A nanobody against a STAS domain

A small polar serine sits on a helix among leucines and methionines, offering a hydrogen bond on an otherwise oily surface. It belongs to our target, a STAS domain-containing protein from Streptomycetaceae.

Here is the target: MTSTPRPDTAAETTAAGENRLHIPLHGDLDHENADTLVRDVTARLAARPGASDLRLDCAGLGHIDSMGLSALLMIHRHARAARVRLHLDDRPAHLERLLRLTGTLDHLTGQGGTQRGTEASQAEAPTDGPS

And here is the starting nanobody: QVQLVESGGGLVQAGGSLRLSCAASGSIFGLMLTGWYRQAPGKQRELVATILSNGMIQYADSVKGRFTISRDNAKNTVYLQMNSLKPEDTAVYYCRHLFLRGGDYYSYWGQGTQVTVSS

Here is the predicted structure of the unmutated complex.
Amino acid sequence: MTSTPRPDTAAETTAAGENRLHIPLHGDLDHENADTLVRDVTARLAARPGASDLRLDCAGLGHIDSMGLSALLMIHRHARAARVRLHLDDRPAHLERLLRLTGTLDHLTGQGGTQRGTEASQAEAPTDGPS
Amino acid sequence: QVQLVESGGGLVQAGGSLRLSCAASGSIFGLMLTGWYRQAPGKQRELVATILSNGMIQYADSVKGRFTISRDNAKNTVYLQMNSLKPEDTAVYYCRHLFLRGGDYYSYWGQGTQVTVSS
Repeated sequence: MTSTPRPDTAAETTAAGENRLHIPLHGDLDHENADTLVRDVTARLAARPGASDLRLDCAGLGHIDSMGLSALLMIHRHARAARVRLHLDDRPAHLERLLRLTGTLDHLTGQGGTQRGTEASQAEAPTDGPS
Repeated sequence: QVQLVESGGGLVQAGGSLRLSCAASGSIFGLMLTGWYRQAPGKQRELVATILSNGMIQYADSVKGRFTISRDNAKNTVYLQMNSLKPEDTAVYYCRHLFLRGGDYYSYWGQGTQVTVSS
């Protein structure tokens, strides 16, 4: 006797897999464009209240300064408030390194994620302080 | 080039307060953020709070509402005000500056200051 299959989610499937906002990112993310990106993402979230996922395609990102990091953090806050899961897809190596160095990787890439010791790998790097 | 000196740690009763200071010397050109991190015995170092060069602040969930990070630009000093301290806040606290220069990131860490919270 096979277990009862889970009910088909057909009533939920129209656009359910397509309930994703996808935004490609290009160029540097800095003071010249950080606020505009946040406003654009916020507007798109408001226009798609049924969205479950926000995917930022990061493959084309250049340099990211503190304004850019702030923008990513603010986007995460807006997505969380809208109950939308944020994804940072195709992160180039320099973005990955920034997120690890700042301790924001798990926060920005995990739904409800917590800092559970990923900072220890950064803290276990060779001592930078004076000896 | 950059030296960081933490101070303000010590022994305090649960429910008490401490203020940590991180004074920086040297050039802050390219500074992206300053962070406070802590490492409890037998545990990995964890992020506590950051302040970005533009003033944006982030806190670990475990300290929100109890800890406040701030910066005095005239003194190149970052503070961590710790209120309502609990025994689980016991750790060595480290200050860190992160710079972006020439497409690369550079971290400078202080030597750490011990915070001990007794029940």

Every complex I describe is modelled, and every outcome is predicted rather than measured. Numbering runs sequentially along each chain, with no antibody scheme. Substituted residues are always the binder's, and the partners they touch are the target's. The starting design is our first lead.

We begin in CDR3 with D104Y and Y105V. The aspartate pairs with target R97, and the tyrosine lies against target R97, L98 and L101. If I had to sum up the prediction in a word, it'd be worse. No reliable pose emerges, perhaps because a salt bridge and a well-placed ring disappear together.

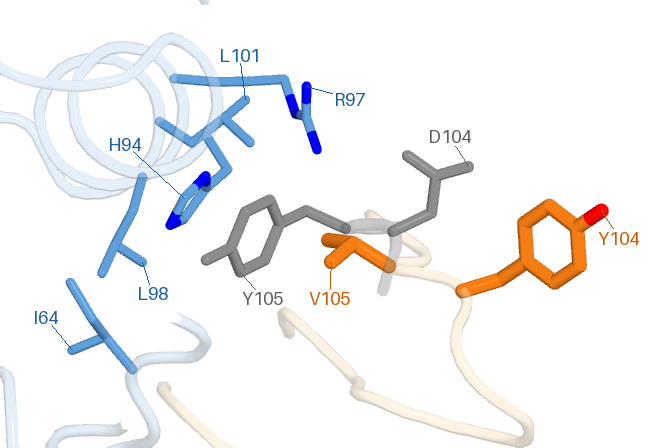
D104Y and Y105V on the earlier pose, with old side chains gray, new ones orange, and target residues including R97, L98 and L101 blue. Only one of the repeated predictions is pictured each time, with dashes for its possible hydrogen bonds; some don't hold up in repeat predictions, and the text doesn't count them.

Next come L33F in CDR1, Q58S in CDR2, and D104G and S107D in CDR3. The old residues respectively touch T102, touch L73, pair with R97, and graze L101 and D128. Seemingly, this variant's predicted affinity is lower than the current lead's. Its placement is uncertain, so contacts cannot tell us why.

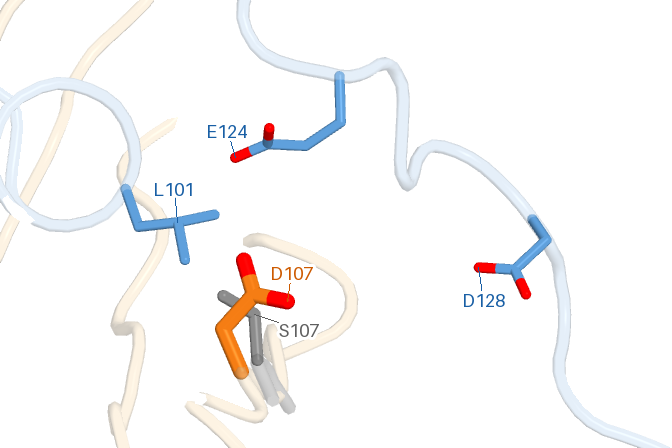
S107D beside target L101, E124 and D128.

Now take M32F, N54S, Q58L and F99L. In CDR1, M32 touches target D65, S66 and L98. In CDR2, N54 meets M67 and hydrogen-bonds to S70, while Q58 touches L73. F99 in CDR3 has no steady partner. The variant is predicted to bind far better, and becomes the current lead. In a shifted pose, F32 adds L69 and T102, S54 keeps the asparagine's contacts, L58 reaches H107, and L99 stays free. Binder Y37 gains a hydrogen bond to T102's backbone. The new ring plausibly fills a hydrophobic hollow, though no substitution is tested alone.

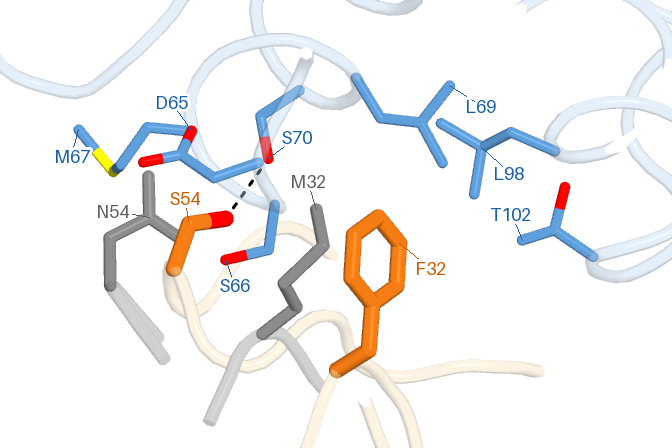
M32F and N54S among target S66, M67, L69, S70 and T102.

Then we have M56F and D104E. The CDR2 methionine lies across S70, L73, M74 and R77, and the aspartate now just brushes G129 and P130. In a word, the prediction is better, and both carry forward. F56 keeps those helix partners, and E104 has no steady ones. As the pose shifts, binder Q44 reaches Q122, binder R96 and W109 reach E124, and binder L52 leaves L73. A rigid ring may cover the helix better than a flexible chain.

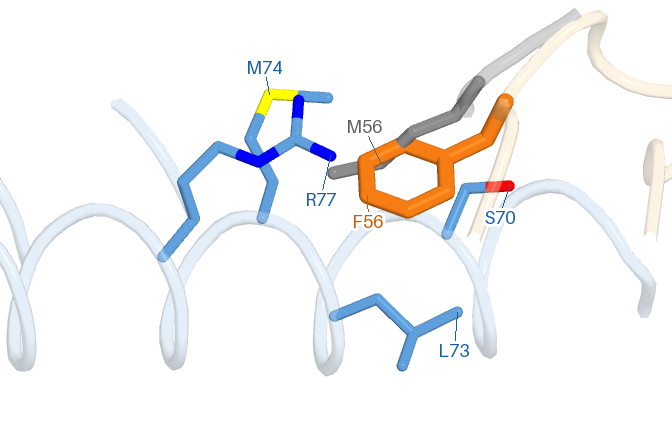
M56F against target S70, L73, M74 and R77.

Consider Y105R and Y108F in CDR3, where Y105 covers target L98 and L101, and Y108 touches G129. Computed affinity appears far lower than the current lead's. The pose moves, F108 loses contact, and R105 keeps L101 but approaches target R97. Repulsion between the positive charges is a likely cost.

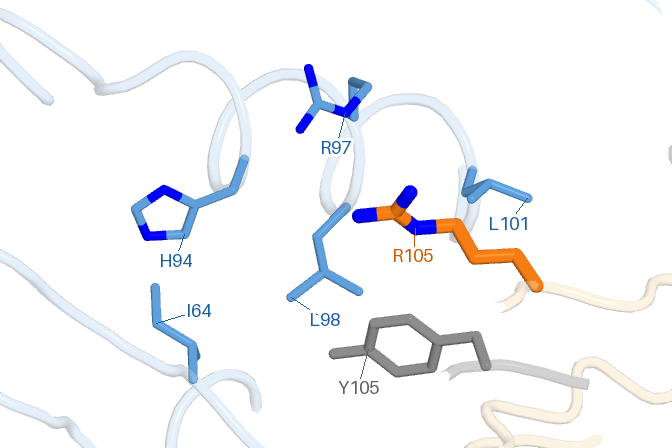
Y105R near target R97, L98 and L101.

L52V, S53T and Y106F alter two CDR2 residues and one in CDR3. L52 rests on L69 and S70, S53 hydrogen-bonds to S66, and Y106 grazes G129. This variant is expected to bind worse. V52 touches S66 instead, T53 loses the bond, and F106 skims D128. Valine is probably too short to reach the leucine's partners.

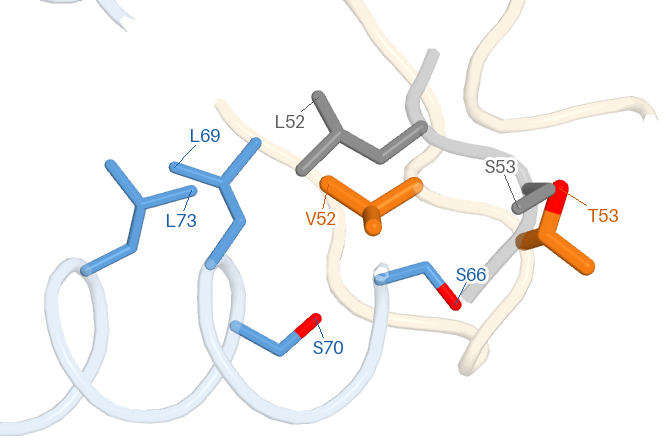
L52V and S53T beside target S66, L69 and S70.

Now for F56Y, I57L, Y105F and Y106F. F56 spans S70 to R77, neighbouring I57 makes a backbone hydrogen bond with R77, Y105 covers target L98 and L101, and Y106 grazes G129. My word for this prediction is worse. The pose shifts and F105 keeps both leucines, but Y56 and L57 let go of R77, which may explain the decline.

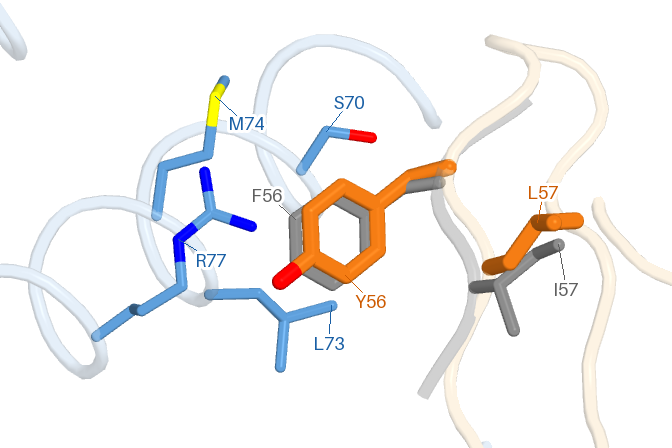
F56Y and I57L near target L73, M74 and R77.

The next variant combines L33I, S54I, R96I and L98Y. L33 touches T102, and S54 meets M67 and S70. In CDR3, R96 bonds to L101's backbone and pairs with E124, while binder L98 grazes T102. Seemingly, predicted affinity falls far below the current lead's. There is no dependable pose, but isoleucine cannot make the side-chain hydrogen bonds of S54 or R96, a plausible cause.

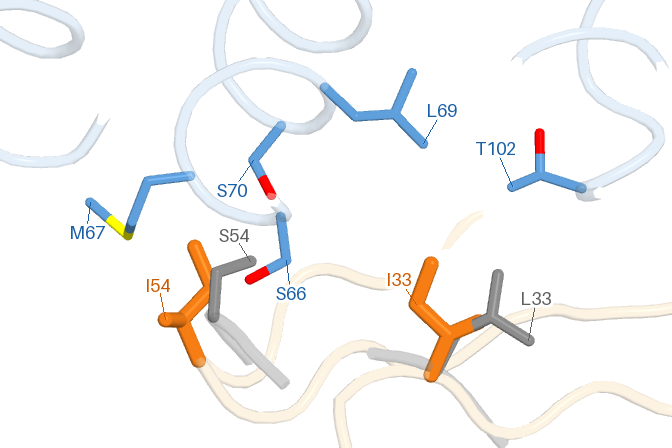
S54I and L33I on the earlier pose, near target M67, S70 and T102.

With L52K and R96N, we change the leucine lying on L69 and S70 and the arginine holding L101 and E124. The variant is predicted to bind far worse. It finds no settled position. I suspect lysine's charge sits poorly on the oily helix, and asparagine lacks arginine's reach.

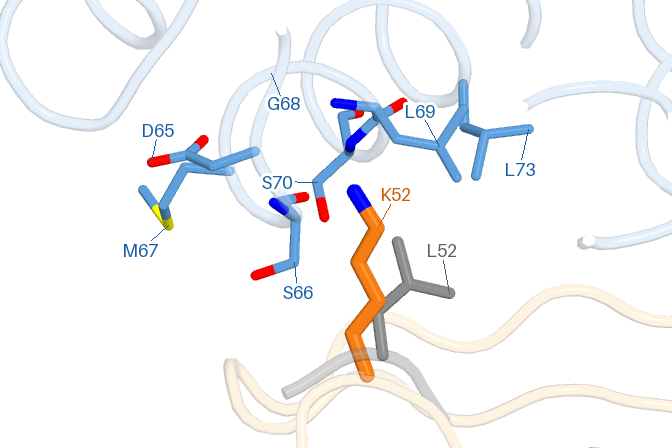
L52K on the earlier pose, near target L69, S70 and L73.

F32M, S54G, F56M and Y106D come together. F32 contacts target D65, S66, L69, L98 and T102, S54 bonds to S70, F56 spans S70 to R77, and Y106 grazes G129. Summed up, the prediction is far worse. In a shifted pose, M32 loses L69 and T102, G54 loses the bond, M56 loses S70 and R77, and D106 is unengaged. Thinner packing is a likely reason.

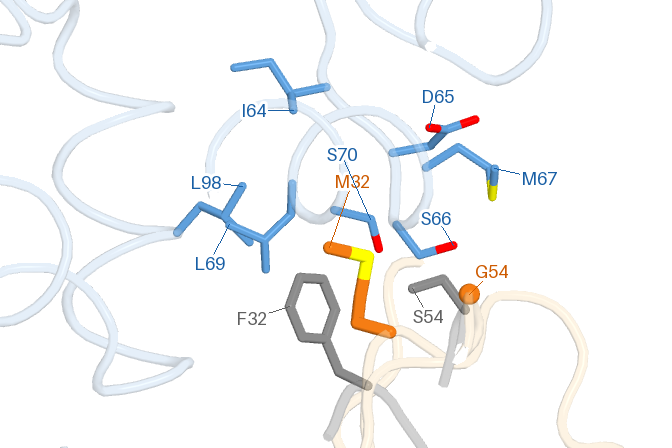
F32M and S54G among target S66, M67, L69 and S70.

F32M also appears with S54D and S107D. F32 and S54 start with those same partners, and S107 skims the target's tail around E124 and D128. Modelled affinity looks far lower than the current lead's. The pose shifts, M32 again loses L69 and T102, and D54 keeps M67 and S70. D107 leaves the tail, as do several other binder contacts. Both the missing ring and repulsion between acids could contribute.

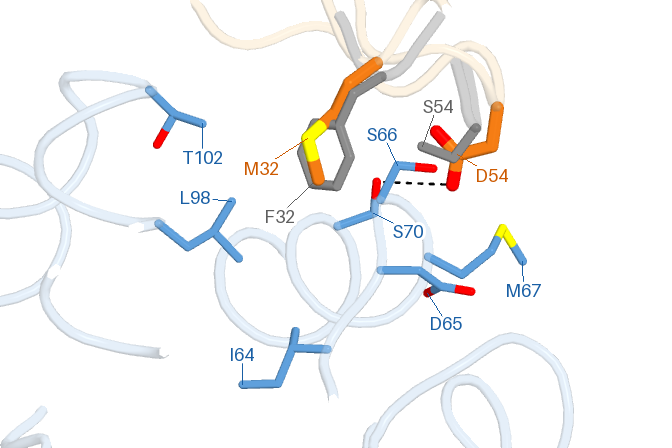
F32M and S54D near target S66, M67, S70 and T102.

What about S53G, E104D and Y106E? S53 hydrogen-bonds to S66, E104 has no steady partner, and Y106 grazes G129. The variant is predicted to bind better, and becomes the current lead. G53 only brushes S66, and neither acid makes steady contact. The pose shifts, with binder framework residues Y37, Q44 and R45 meeting P126, A125 and P130 as packing on Q122 and E124 is lost. Glycine may let the loop resettle, but the local contacts don't explain the gain.

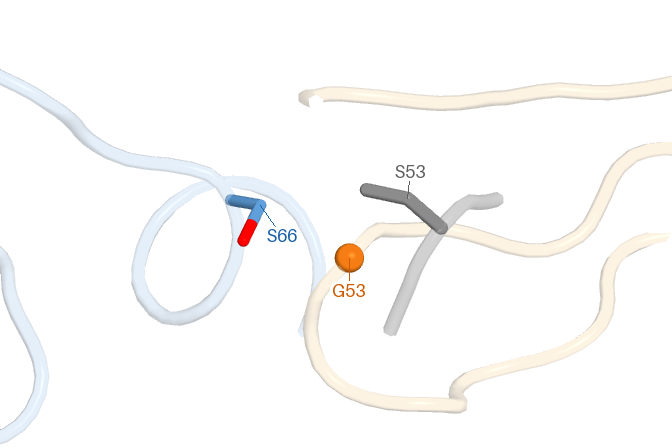
S53G beside target S66.

From there we try F32L, F56W, L98Y and L100I. F32 touches target D65, S66, L69 and L98, and F56 spans S70 to R77. In CDR3, binder L98 touches L101 and binder L100 grazes H63. Put briefly, the prediction is far worse. No trustworthy pose results, so poor fit from the altered sizes is only a guess.

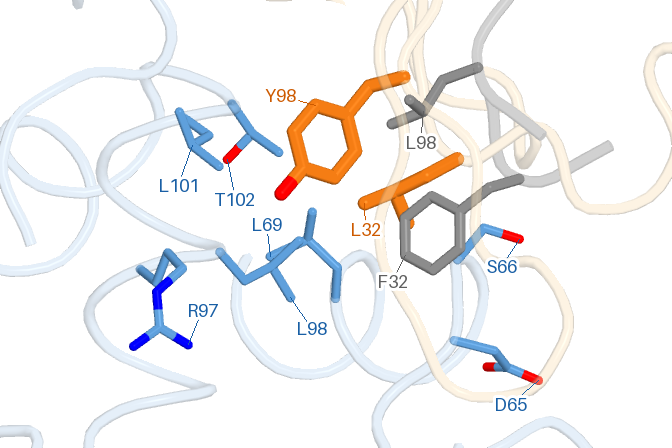
F32L and binder L98Y near target S66, L69, L98 and L101.

G53A, S54T and Y59K all lie in CDR2. G53 brushes S66, S54 touches M67 and bonds with S66 and S70, and Y59 grazes H107. Predicted affinity is seemingly lower than the current lead's. A53 still brushes S66, T54 keeps the S70 bond, and K59 makes a backbone bond with T118. Binder D104 regains R97, but binder Y37 and I57 lose their bonds to T102 and R77, which may outweigh the gains.

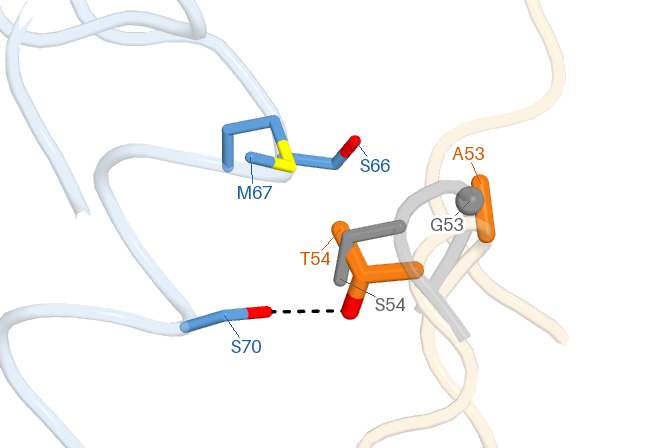
S54T and G53A beside target S66, M67 and S70.

Take L58Y, R96F, Y105H and S107T. L58 touches L73 and H107, R96 bonds to L101 and pairs with D128, Y105 covers target L98 and L101, and S107 bonds to D128. This variant is expected to bind far worse. Its pose is unresolved, though losing the arginine's polar links could well matter.

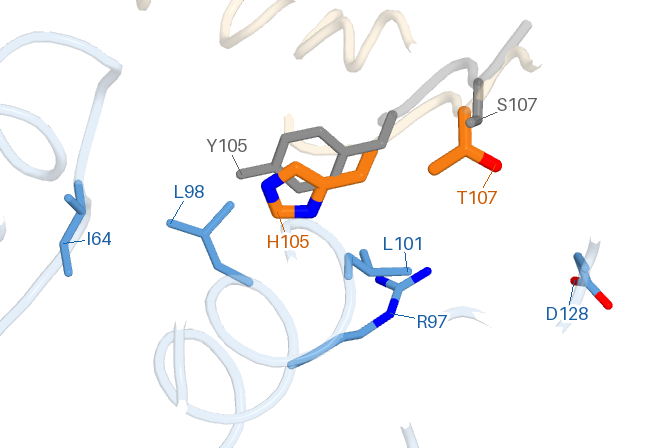
Y105H and S107T near target L98, L101 and D128.

L52F and Y105D replace the leucine on L69, S70 and L73 and the tyrosine on target L98 and L101. If I had to sum up this prediction, it'd be far worse. F52 loses S70, D105 scarcely reaches the leucines, and the shifted pose takes binder F32 off D65, S66 and L69. Extra bulk may displace the binder, while an acid probably suits those leucines poorly.

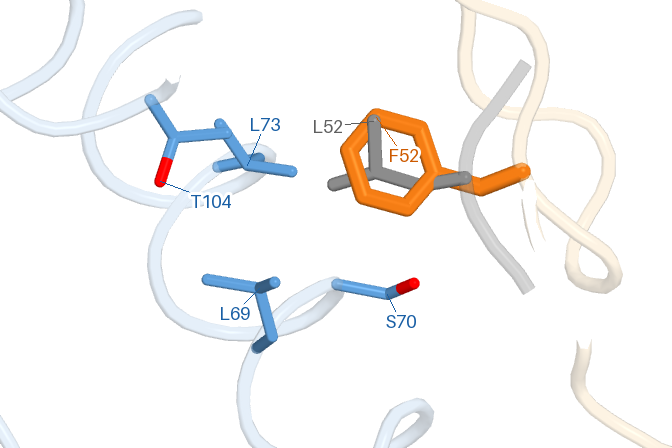
L52F with the old binder laid onto the new pose, near target L69, S70 and L73.

F32L and F56N change the ring beside S66 and L69 and the ring spanning S70 to R77. Computed affinity seems far lower than the current lead's. No convincing pose forms, presumably because both aromatic packing surfaces are gone.

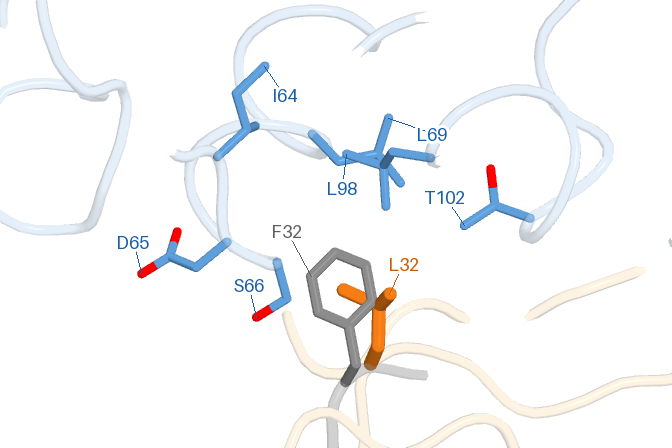
F32L among target D65, S66, L69 and L98.

G53R and F56L replace the glycine brushing S66 and the ring on S70, L73, M74 and R77. The variant is predicted to bind worse. L56 keeps those partners and R53 gains a backbone bond with S66, but binder S54 and Y37 lose theirs with S66 and T102. Those losses, or leucine's smaller surface, may be responsible.

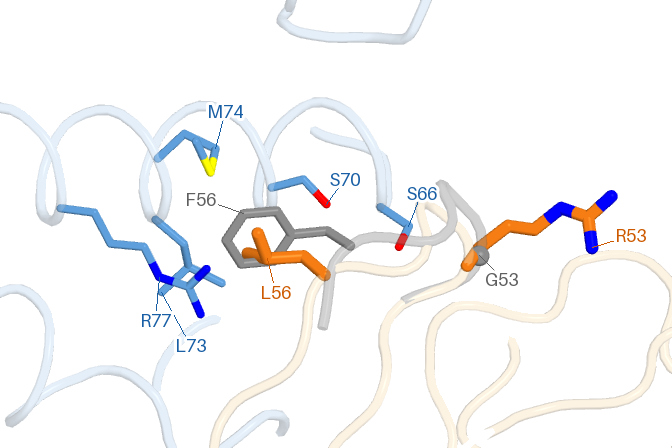
F56L and G53R near target S66, S70, L73, M74 and R77.

The best design overall therefore carries M32F, S53G, N54S, M56F, Q58L, F99L and Y106E, with position 104 back to aspartate. It is predicted to bind far better than the start, and its modelled interface is confident.

Here is its sequence: QVQLVESGGGLVQAGGSLRLSCAASGSIFGLFLTGWYRQAPGKQRELVATILGSGFILYADSVKGRFTISRDNAKNTVYLQMNSLKPEDTAVYYCRHLLLRGGDYESYWGQGTQVTVSS

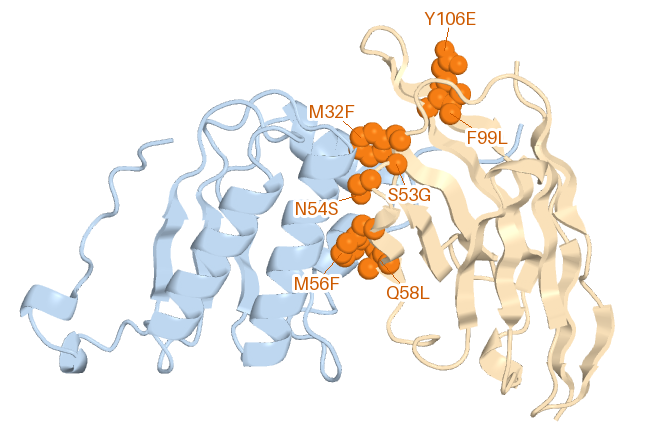
The whole final complex, with the target pale blue, the binder pale orange, and side chains that differ from the start as orange spheres.

So what does this target want? Substitutions come in groups here, so each preference is an inference. The predictions favor phenylalanine at binder positions 32 and 56, against the target helix running through S66, L69 and L73, with a medium-sized leucine at 52. They favor glycine at 53 and a small hydrogen-bonding serine at 54, facing target S70. In CDR3, they favor keeping R96 for the backbone of target L101, and Y105 over target L98 and L101. They argue against resizing or charging position 52, trading either phenylalanine for something smaller, larger or more polar, and putting a charge of either sign at 105.